The problem this site poses is one of mixed chemistry. The target is an ANTAR domain-containing protein from Actinomycetota bacterium, and ANTAR domains are best known as RNA-binding modules of bacterial regulators. The binder is a nanobody, which reaches its target mainly through three loops, CDR1, CDR2 and CDR3. On the target's helices, greasy side chains such as Met63, Met67 and Leu82 lie close to charged ones such as Arg52 and Glu53. A good binder has to bury the first kind without leaving the second kind unanswered.

The target sequence is: MKSTHDDPTLPEDHDEIKREELEALEREVDGLKTALGTRTLIGKAIGLIIEREGVNETEAFEMLKTMSQHTNVRLRDVAARLAQEAQPAGKQEPEAPPP

The starting nanobody is: QVQLVESGGGSVQAGGSLRLSCAASGTTNKIFIYGWFRQAPGKEREGVAALEKFGGSTYYADSVKGRFTVSLDNAKNTVYLQMNSLKPEDTALYYCAAGAIFREPNLDLDDYDYWGQGTQVTVSA

Here is the predicted structure of the unmutated complex.
């Protein structure tokens, strides 16, 4: 909870505080959208690994982490590369969150 | 605890073809690259072909480019070496190898952690 000033605020000061709070919420929403997109990519990569390796979800995630460690590439970026390999050729649609 | 078992070796005349197979078993989810190596009598073991399991990229020794093809059947955990236009110089014991580090395919023996027992290929003039 953000505190306000002890003194009564002028209309301009009140509107500025509301604007700053709106901007903070917008940044939080953008961050959540980014996190959801990352989760979707990781889920697709895990699905590919399960299909190709015949492993369970935990093992697939460990493989993905291992690939990230071996290359010093972020987990999301390794997952994105694998997720592209799962898509049909010639289509580059944005990934949607799973249902 | 990866086991690699080669098969498909044999005798063939120059110009002929053979297909080697390497069946991987055990904890195969630890494998990221496969390699084929060979060793002729009195010579050091040398790299022939390599494949990166997920991206499918390949790398070949200059002496076999255009004649040999490495491929993978993920469903069977089996890597293949199709050898065409064989020459007497290809006579060797052929080894399958697997590496546990995710990286570009290469022919550096030190990058391979698991090895098969080898299968003999003999090419007559």
């Amino acid at each position: 909870m953000k505190s306000t000033h002890d003194d009564p605020t002028l209309p301009e000061d009140h509107d500025e505080i509301k604007r700053e709070e709106l901007e903070a919420l917008e940044r939080e929403v953008d961050g959540l959208k980014t996190a959801l997109g990352t989760r979707t990519l990781i889920g697709k990569a895990i699905g590919l690994i399960i299909e190709r390796e015949g492993v369970n979800e935990t093992e697939a995630f460990e493989m993905l982490k291992t690939m990230s460690q071996h290359t010093n590439v972020r987990l999301r970026d390794v997952a994105a590369r694998l997720a592209q390999e799962a898509q049909p050729a010639g289509k580059q649609e944005p990934e949607a969150p799973p249902p | 605890q990866v086991q690699l078992v080669e098969s498909g070796g044999g005798s063939v005349q120059a110009g002929g073809s053979l297909r080697l197979s390497c069946a991987a078993s055990g904890t195969t989810n630890k494998i990221f690259i496969y390699g084929w190596f060979r060793q002729a009598p009195g010579k050091e073991r040398e790299g022939v072909a390599a494949l990166e399991k997920f991206g499918g990229s390949t790398y070949y020794a200059d002496s076999v480019k255009g004649r040999f093809t490495v491929s993978l059947d993920n469903a069977k955990n089996t890597v293949y070496l199709q050898m065409n236009s064989l020459k007497p110089e290809d006579t060797a014991l052929y080894y399958c190898a697997a590496g546990a580090i995710f990286r570009e395919p290469n022919l550096d023996l030190d990058d391979y952690d698991y090895w098969g027992q080898g299968t003999q290929v003999t090419v007559s003039a």

Residues are numbered sequentially along each chain, not by an antibody scheme. Every structure and every change in binding described here was computed, not measured at the bench.

In the starting model, the binder's Phe54 in CDR2 sat against the target's Glu53, Met63, Met67 and Leu82, and its backbone hydrogen-bonded to Arg52. Beside it, Lys53 formed a salt bridge with Glu53 and a backbone hydrogen bond to Arg52. In CDR1, Asn29 touched Val55 and Met63, while Phe32 lay on Thr66 and Met67. In CDR3, Ile101 met His70, and Phe102 covered Met67, His70 and Thr71, with a backbone hydrogen bond to His70.

The first variant, F54W+I101Y+F102M, changed one CDR2 residue and two neighbors in CDR3. Where these swaps were made, the binder's predicted affinity slipped. Phe54, Ile101 and Phe102 had all been in contact with the target, but the variant's own contacts could not be modelled with confidence. Methionine has no aromatic ring, so Met102 may have covered His70 less well, though the three swaps could not be separated.

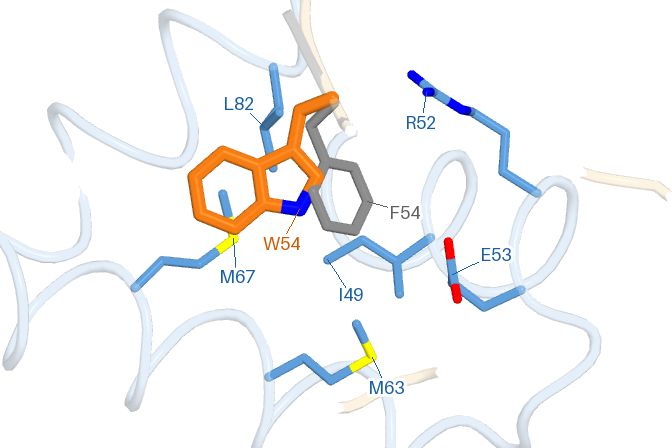
F54W laid onto the earlier design's pose, with the old side chain in gray, the new one in orange and the target's Ile49, Arg52, Glu53, Met63, Met67 and Leu82 in blue. Here and below, any dashes link polar atoms that lie close in one sampled model; the text counts only contacts that most of the models share.

The next variant, F32I+F102L, replaced an aromatic residue in CDR1 and another in CDR3 with aliphatic ones. Introducing the pair was predicted to lower binding to the target. Phe32 had rested on Thr66 and Met67, and Phe102 on Met67, His70 and Thr71. Both replacements were still greasy, so the likelier loss was the flat aromatic surface, although no reliable new contacts were available to confirm it.

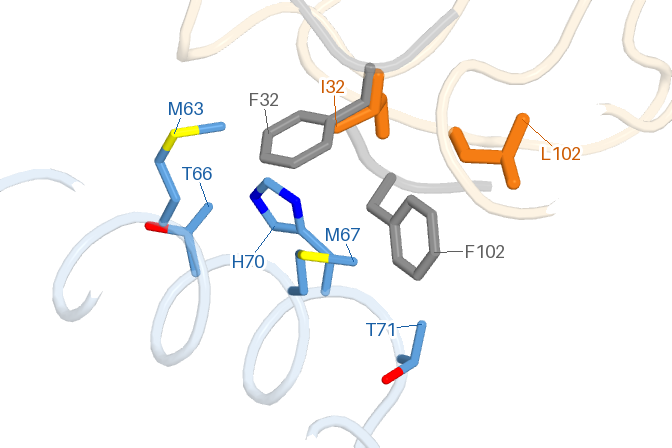
F32I and F102L laid onto the earlier design's pose, with the target's Met63, Thr66, Met67, His70 and Thr71.

E52L was a single swap in CDR2, next to Lys53. Binding strength for this variant was predicted to be higher than for the parent, so Leu52 was carried forward. Neither Glu52 nor Leu52 made a steady contact of its own. The changes appeared next door: Lys53 now lay against Glu53, and Phe54 reached Leu48 and Ile49 while giving up its backbone hydrogen bond to Arg52. Removing a negative charge close to the target's Glu53 may have helped.

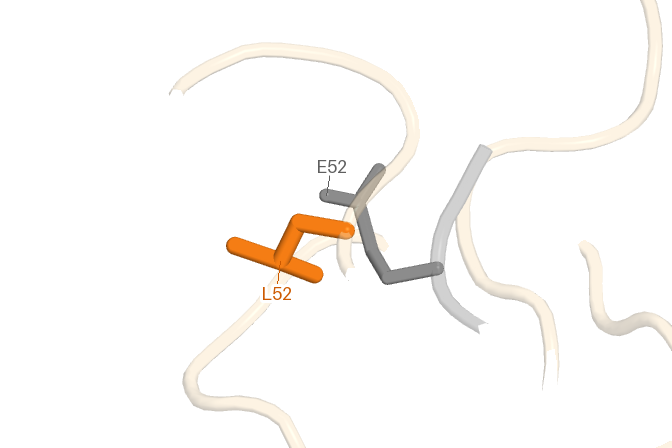
E52L, with no target residue close enough to be drawn.

K53I+F54V+I101T was built on that new parent. The prediction classed it as strongly affinity-reducing. Lys53 had held its salt bridge with Glu53, Phe54 had covered a broad patch from Leu48 to Leu82, and Ile101 had only grazed His70. Isoleucine carries no charge, so the salt bridge could not have survived at position 53. The smaller Val54 may have added to the damage, but the variant did not show how much each swap cost.

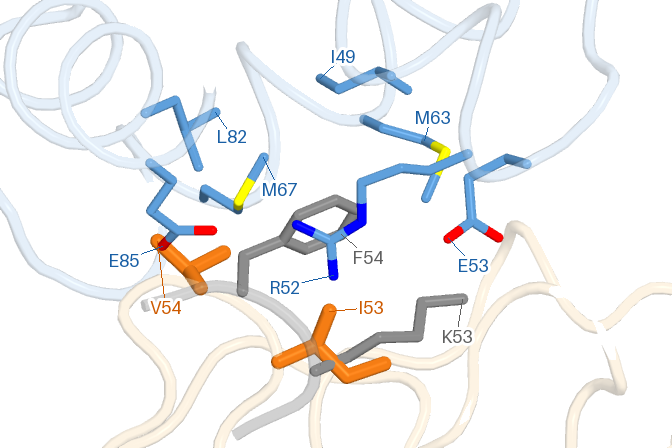
K53I and F54V laid onto the earlier design's pose, with the target's Ile49, Arg52, Glu53, Met63, Met67, Leu82 and Glu85.

G55F+F102V+R103N placed a large ring in CDR2 and trimmed two residues in CDR3. Carrying these swaps, the binder was predicted to bind worse than the parent. Gly55 had offered only a backbone hydrogen bond to Glu85, Phe102 had covered Met67 and Thr71, and Arg103 had made no steady contact. Phe55 would have stood right beside Phe54, and two bulky rings in a row may have been crowded. The new contacts were too uncertain to test that idea.

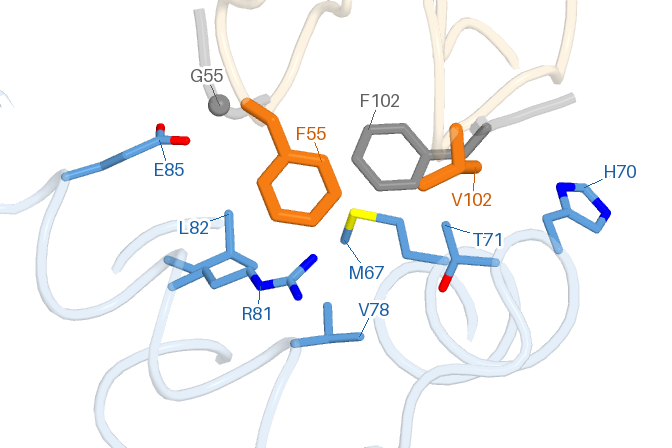
G55F and F102V laid onto the earlier design's pose, with the target's Met67, His70, Thr71, Val78, Arg81, Leu82 and Glu85.

F32M+F54S altered the two phenylalanines that flanked the target's Met63 and Met67. With these swaps, the binder was expected to bind much less tightly. Phe32 had touched Met63, Thr66 and Met67, and Phe54 had spanned Leu48, Ile49, Arg52, Glu53, Met63, Met67 and Leu82. Serine is small and polar, so Ser54 probably left much of that greasy patch uncovered.

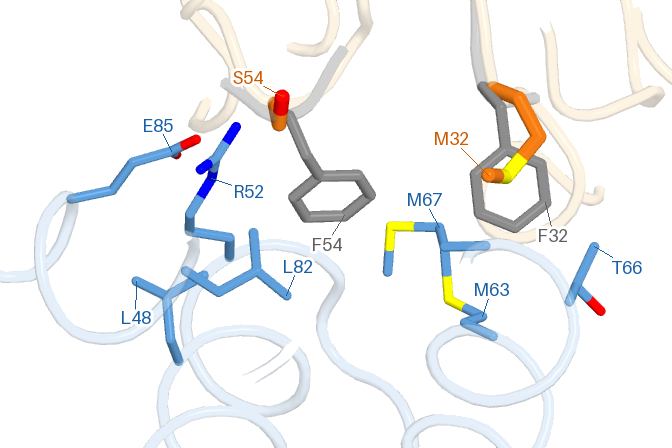
F32M and F54S laid onto the earlier design's pose, with the target's Leu48, Arg52, Met63, Thr66, Met67, Leu82 and Glu85.

N29W+F32K+G55L changed two CDR1 residues and one in CDR2. Where these swaps were made, predicted affinity dropped sharply. Asn29 had lain against Met63, Phe32 against Met63, Thr66 and Met67, and Gly55 had kept its backbone hydrogen bond to Glu85. Lys32 would have set a positive charge where a greasy ring had been, which is one plausible reason for the loss. Trp29 and Leu55 could not be judged apart from it.

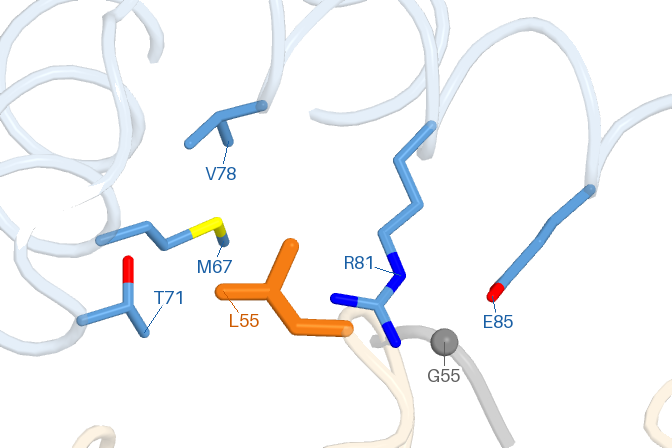
G55L, with the target's Met67, Thr71, Val78, Arg81 and Glu85.

F54I+E104D paired a change at the center of CDR2 with a conservative one in CDR3. Introducing both was predicted to lower binding to the target by a wide margin. Glu104 had made no steady contact, whereas Phe54 had made seven neighbors on the target its own. Isoleucine is greasy but smaller and has no ring, so it may have filled the space left by Phe54 poorly.

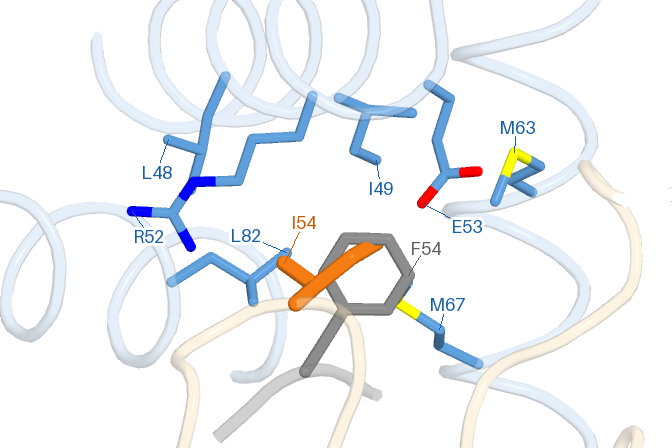
F54I, with the target's Leu48, Ile49, Arg52, Glu53, Met63, Met67 and Leu82.

F32Y+F102V kept an aromatic ring in CDR1 but removed one from CDR3. Binding strength for this variant was predicted to be far lower than for the parent. Phe32 had touched Met63, Thr66 and Met67, and Phe102 had touched Met67 and Thr71 while its backbone bonded to His70. Tyr32 added a polar hydroxyl to a largely greasy contact, and Val102 offered less surface; either could have contributed.

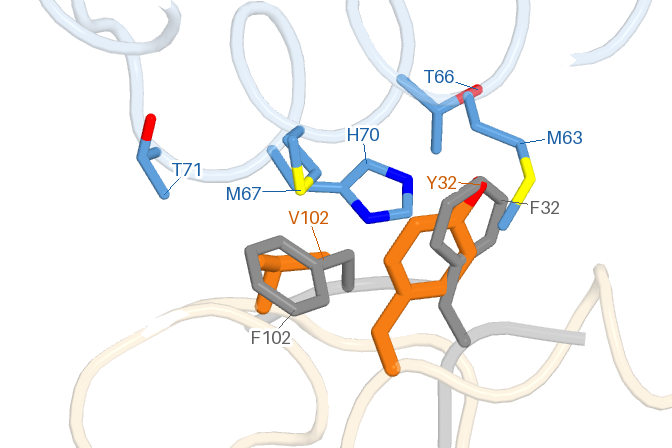
F32Y and F102V, with the target's Met63, Thr66, Met67, His70 and Thr71.

F54I+G55Y+A100K brought Ile54 back, this time with a new tyrosine beside it and a lysine in CDR3. The prediction classed the combination as affinity-enhancing, and all three swaps were carried forward. The binder shifted in its modelled pose. Ile54 touched Ile49, Glu53, Met67 and Leu82 and regained a backbone hydrogen bond to Arg52, while Tyr55 covered Met67, Arg81 and Leu82. Residue 100 lost its backbone hydrogen bond to His70, and Asn29 its contact with Met63, but Asn74 gained a side-chain hydrogen bond to the backbone of Arg52. Tyr55's ring may have made up for the one lost at position 54.

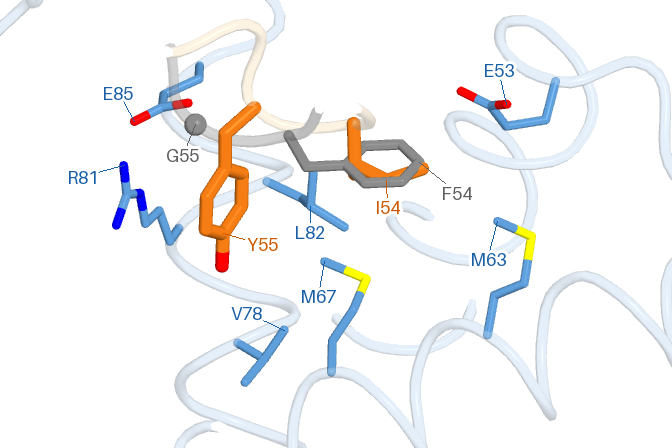
F54I and G55Y, with the target's Glu53, Met63, Met67, Val78, Arg81, Leu82 and Glu85.

N29Y+K53R changed one residue in CDR1 and exchanged one positive charge for another in CDR2. Carrying these swaps, the binder was predicted to bind better than the parent, and both were kept. Asn29 had made only faint contact with Val55, Glu59 and Met63; Tyr29 settled firmly against Glu59 and Met63. Arg53 preserved the salt bridge with Glu53. The larger aromatic side chain at position 29 was the clearest visible gain, although the pose also shifted and the two swaps came together.

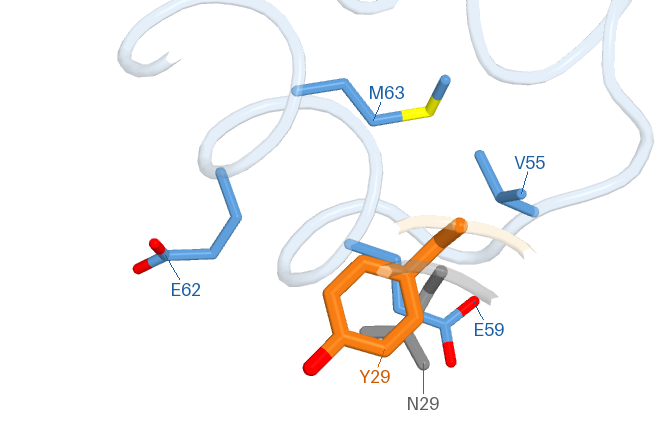
N29Y, with the target's Val55, Glu59, Glu62 and Met63.

G56R+G99S+N106T put a charged residue in CDR2 and two small polar ones in CDR3. With these swaps, the binder was expected to bind more tightly, and they joined the parent. Gly56 had only brushed Pro94. Arg56 formed a salt bridge with Glu53 and a side-chain hydrogen bond to the backbone of Arg52, and Arg53 now lay against Glu53 as well. Ser99 and Thr106 made no steady contact, and Ile101 lost His70. The new pairing of opposite charges probably mattered most, though it was not tested alone.

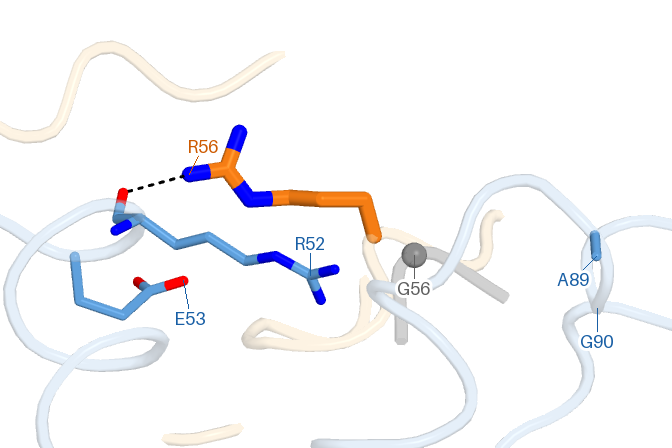
G56R, with the target's Arg52, Glu53, Ala89 and Gly90.

F32R+L52F+I54P changed one residue in CDR1 and two in CDR2. Where these swaps were made, the predicted affinity fell steeply. Phe32 had touched Met63, Thr66 and Met67; Leu52 had come to rest on Pro97; and Ile54 had met Ile49, Glu53, Met67 and Leu82, with backbone hydrogen bonds to Arg52 and Glu53. Arg32 would have brought charge into a greasy contact, a likely but unisolated cause.

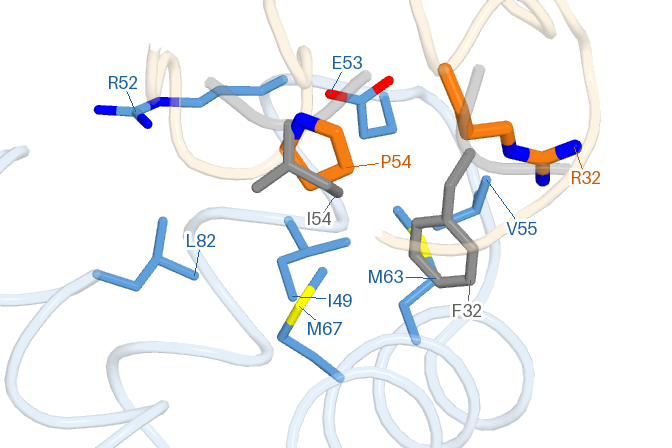
F32R and I54P, with the target's Ile49, Arg52, Glu53, Val55, Met63, Met67 and Leu82.

R53K+Y55F+E104D was a set of three conservative swaps. Introducing them was predicted to lower binding to the target. Lys53 kept both the salt bridge and the contact with Glu53. Phe55 still touched Leu82 and Glu85 but lost Pro98, Asp104 lost faint contacts with Pro97 and Pro99, and Ile54 lost its backbone hydrogen bond to Glu53. Phenylalanine lacks tyrosine's hydroxyl, which may have been part of the cost.

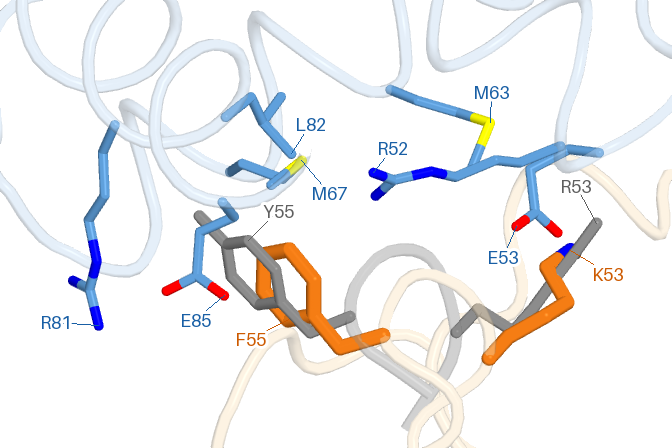
R53K and Y55F, with the target's Arg52, Glu53, Met63, Met67, Arg81, Leu82 and Glu85.

L52S+Y55A+S57I altered three CDR2 residues. Binding strength for this variant was predicted to be far lower than for the parent. Leu52 had lain on Pro97, Tyr55 on Leu82, Glu85 and Pro98, and Ser57 on Pro97, with a side-chain hydrogen bond to the backbone of Glu95. Alanine keeps almost none of tyrosine's surface, and isoleucine cannot make a side-chain hydrogen bond, so contacts were probably lost at both positions.

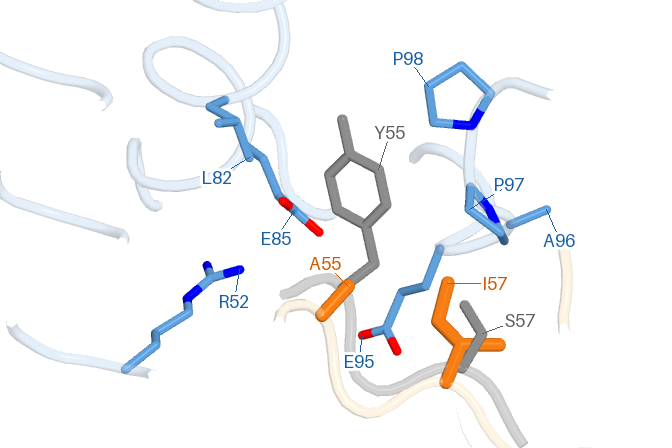
Y55A and S57I laid onto the earlier design's pose, with the target's Arg52, Leu82, Glu85, Glu95, Ala96, Pro97 and Pro98.

F32R+F102S+P105V changed a CDR1 residue and two in CDR3. The prediction classed it as severely affinity-reducing. Phe32 had covered Met63, Thr66 and Met67, while Phe102 had covered Met67, His70, Thr71 and Pro98; Pro105 had only skimmed Pro97. Replacing two greasy rings with a charged and a small polar side chain probably removed much of the buried surface.

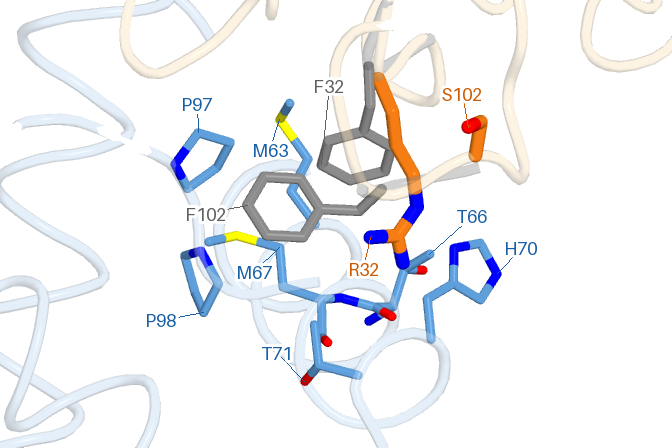
F32R and F102S laid onto the earlier design's pose, with the target's Met63, Thr66, Met67, His70, Thr71, Pro97 and Pro98.

Y29N+S57H+R103W returned position 29 to its original asparagine and changed one residue each in CDR2 and CDR3. Carrying these swaps, the binder was predicted to bind far worse than the parent. Tyr29 had rested on Glu59 and Met63, Ser57 had held Glu95 and Pro97, and Arg103 had made slight contact with Pro97. Asn29 offered less surface than tyrosine, which may explain part of the loss, but not necessarily its size.

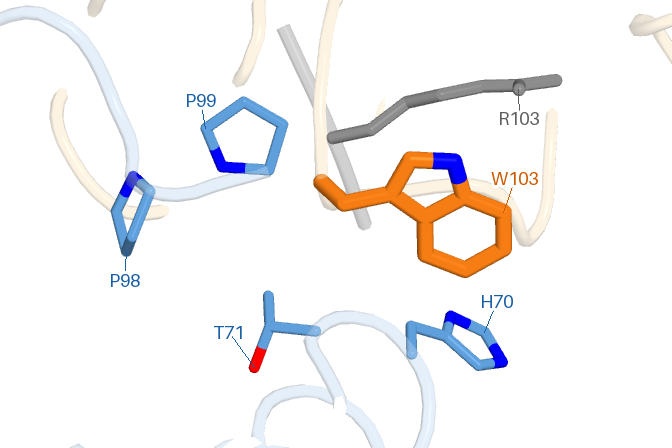
R103W laid onto the earlier design's pose, with the target's His70, Thr71, Pro98 and Pro99.

L107I+D108R lay farther along CDR3. With these swaps, the binder was expected to bind about as tightly as the parent, which was left unchanged. None of the four side chains, old or new, made a steady contact with the target. That fits the result, even though D108R reversed a charge.

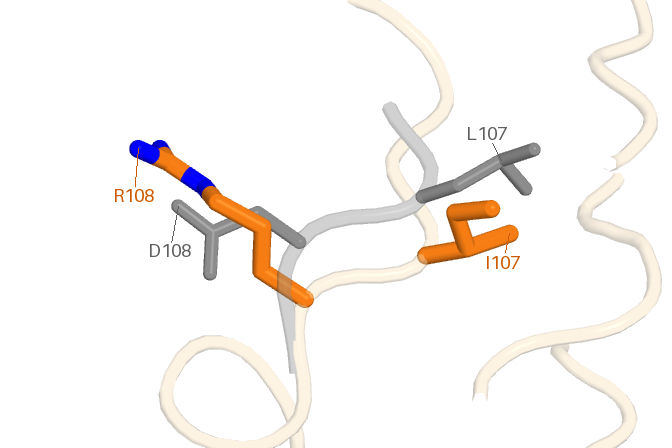
L107I and D108R, with no target residue close enough to be drawn.

F102V+P105E changed two CDR3 residues. Where these swaps were made, the predicted affinity dropped sharply. Val102 kept Met67, His70, Thr71 and the backbone hydrogen bond to His70, but lost Pro98, and Glu105 lost the faint touch on Pro97. The pose shifted too: Ile54 lost Ile49 and its backbone hydrogen bond to Glu53, and Tyr55 lost Pro98, while Asn74 gained contact with Arg52. Valine's smaller, ringless side chain may have held this region less firmly.

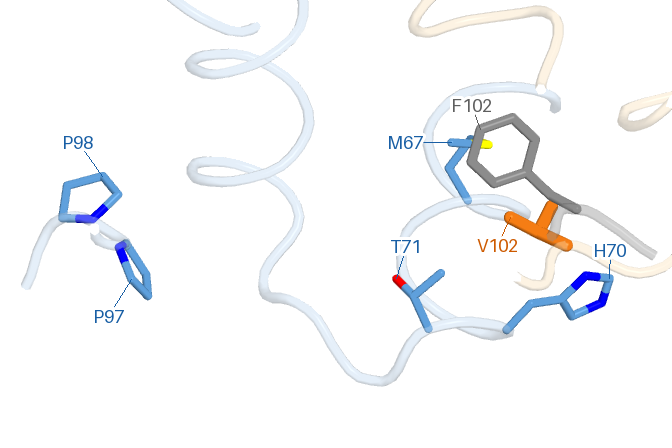
F102V, with the target's Met67, His70, Thr71, Pro97 and Pro98.

The best design overall was therefore the parent that G56R+G99S+N106T had produced. It was predicted to bind far better than the starting nanobody, with moderate confidence in its modelled interface.

The final sequence is: QVQLVESGGGSVQAGGSLRLSCAASGTTYKIFIYGWFRQAPGKEREGVAALLRIYRSTYYADSVKGRFTVSLDNAKNTVYLQMNSLKPEDTALYYCAASKIFREPTLDLDDYDYWGQGTQVTVSA

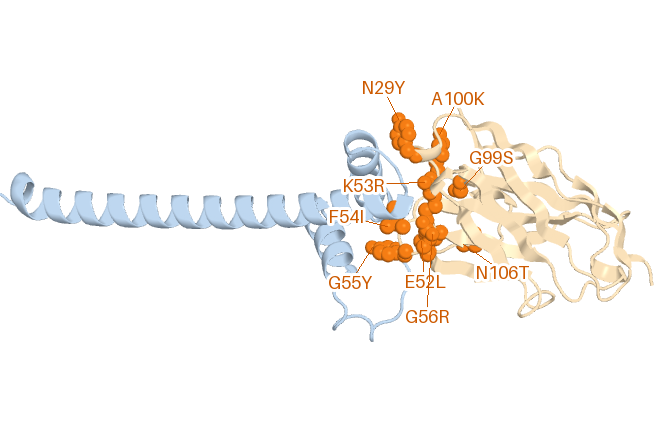
The whole final complex, with the target in pale blue, the binder in pale orange and the side chains that differ from the start shown as orange spheres.

What this target wanted, as far as the predictions showed, was greasy and aromatic surface framed by well-placed positive charge. At position 32 they favored phenylalanine: isoleucine, methionine, lysine, tyrosine and arginine all appeared in weaker variants, always with other swaps. Position 102 told a similar story, with methionine, leucine, valine and serine all in losing combinations. Position 29 favored tyrosine, which reached Glu59 and Met63.

In CDR2, positions 54 and 55 were best read together. Isoleucine at 54 accompanied a loss beside Gly55 but a gain beside Tyr55, while valine, serine and proline at 54 fared badly in their combinations. With Ile54 in place, tyrosine was favored at 55 over phenylalanine or alanine, though neither was tested alone.

Glu53 on the target called for positive charge. Arginine at 53 and 56 supplied it; lysine at 53 also made the salt bridge, whereas isoleucine there came with a large loss. Leucine was favored over glutamate at 52, the one gain traced to a single swap. Ser57, which held Glu95 and Pro97, was best left alone, since isoleucine and histidine both came with large losses. The predictions thus favored keeping the rings at 32 and 102, avoiding charge at 32, and looking to positions 107 and 108 when a change with little effect on binding was needed.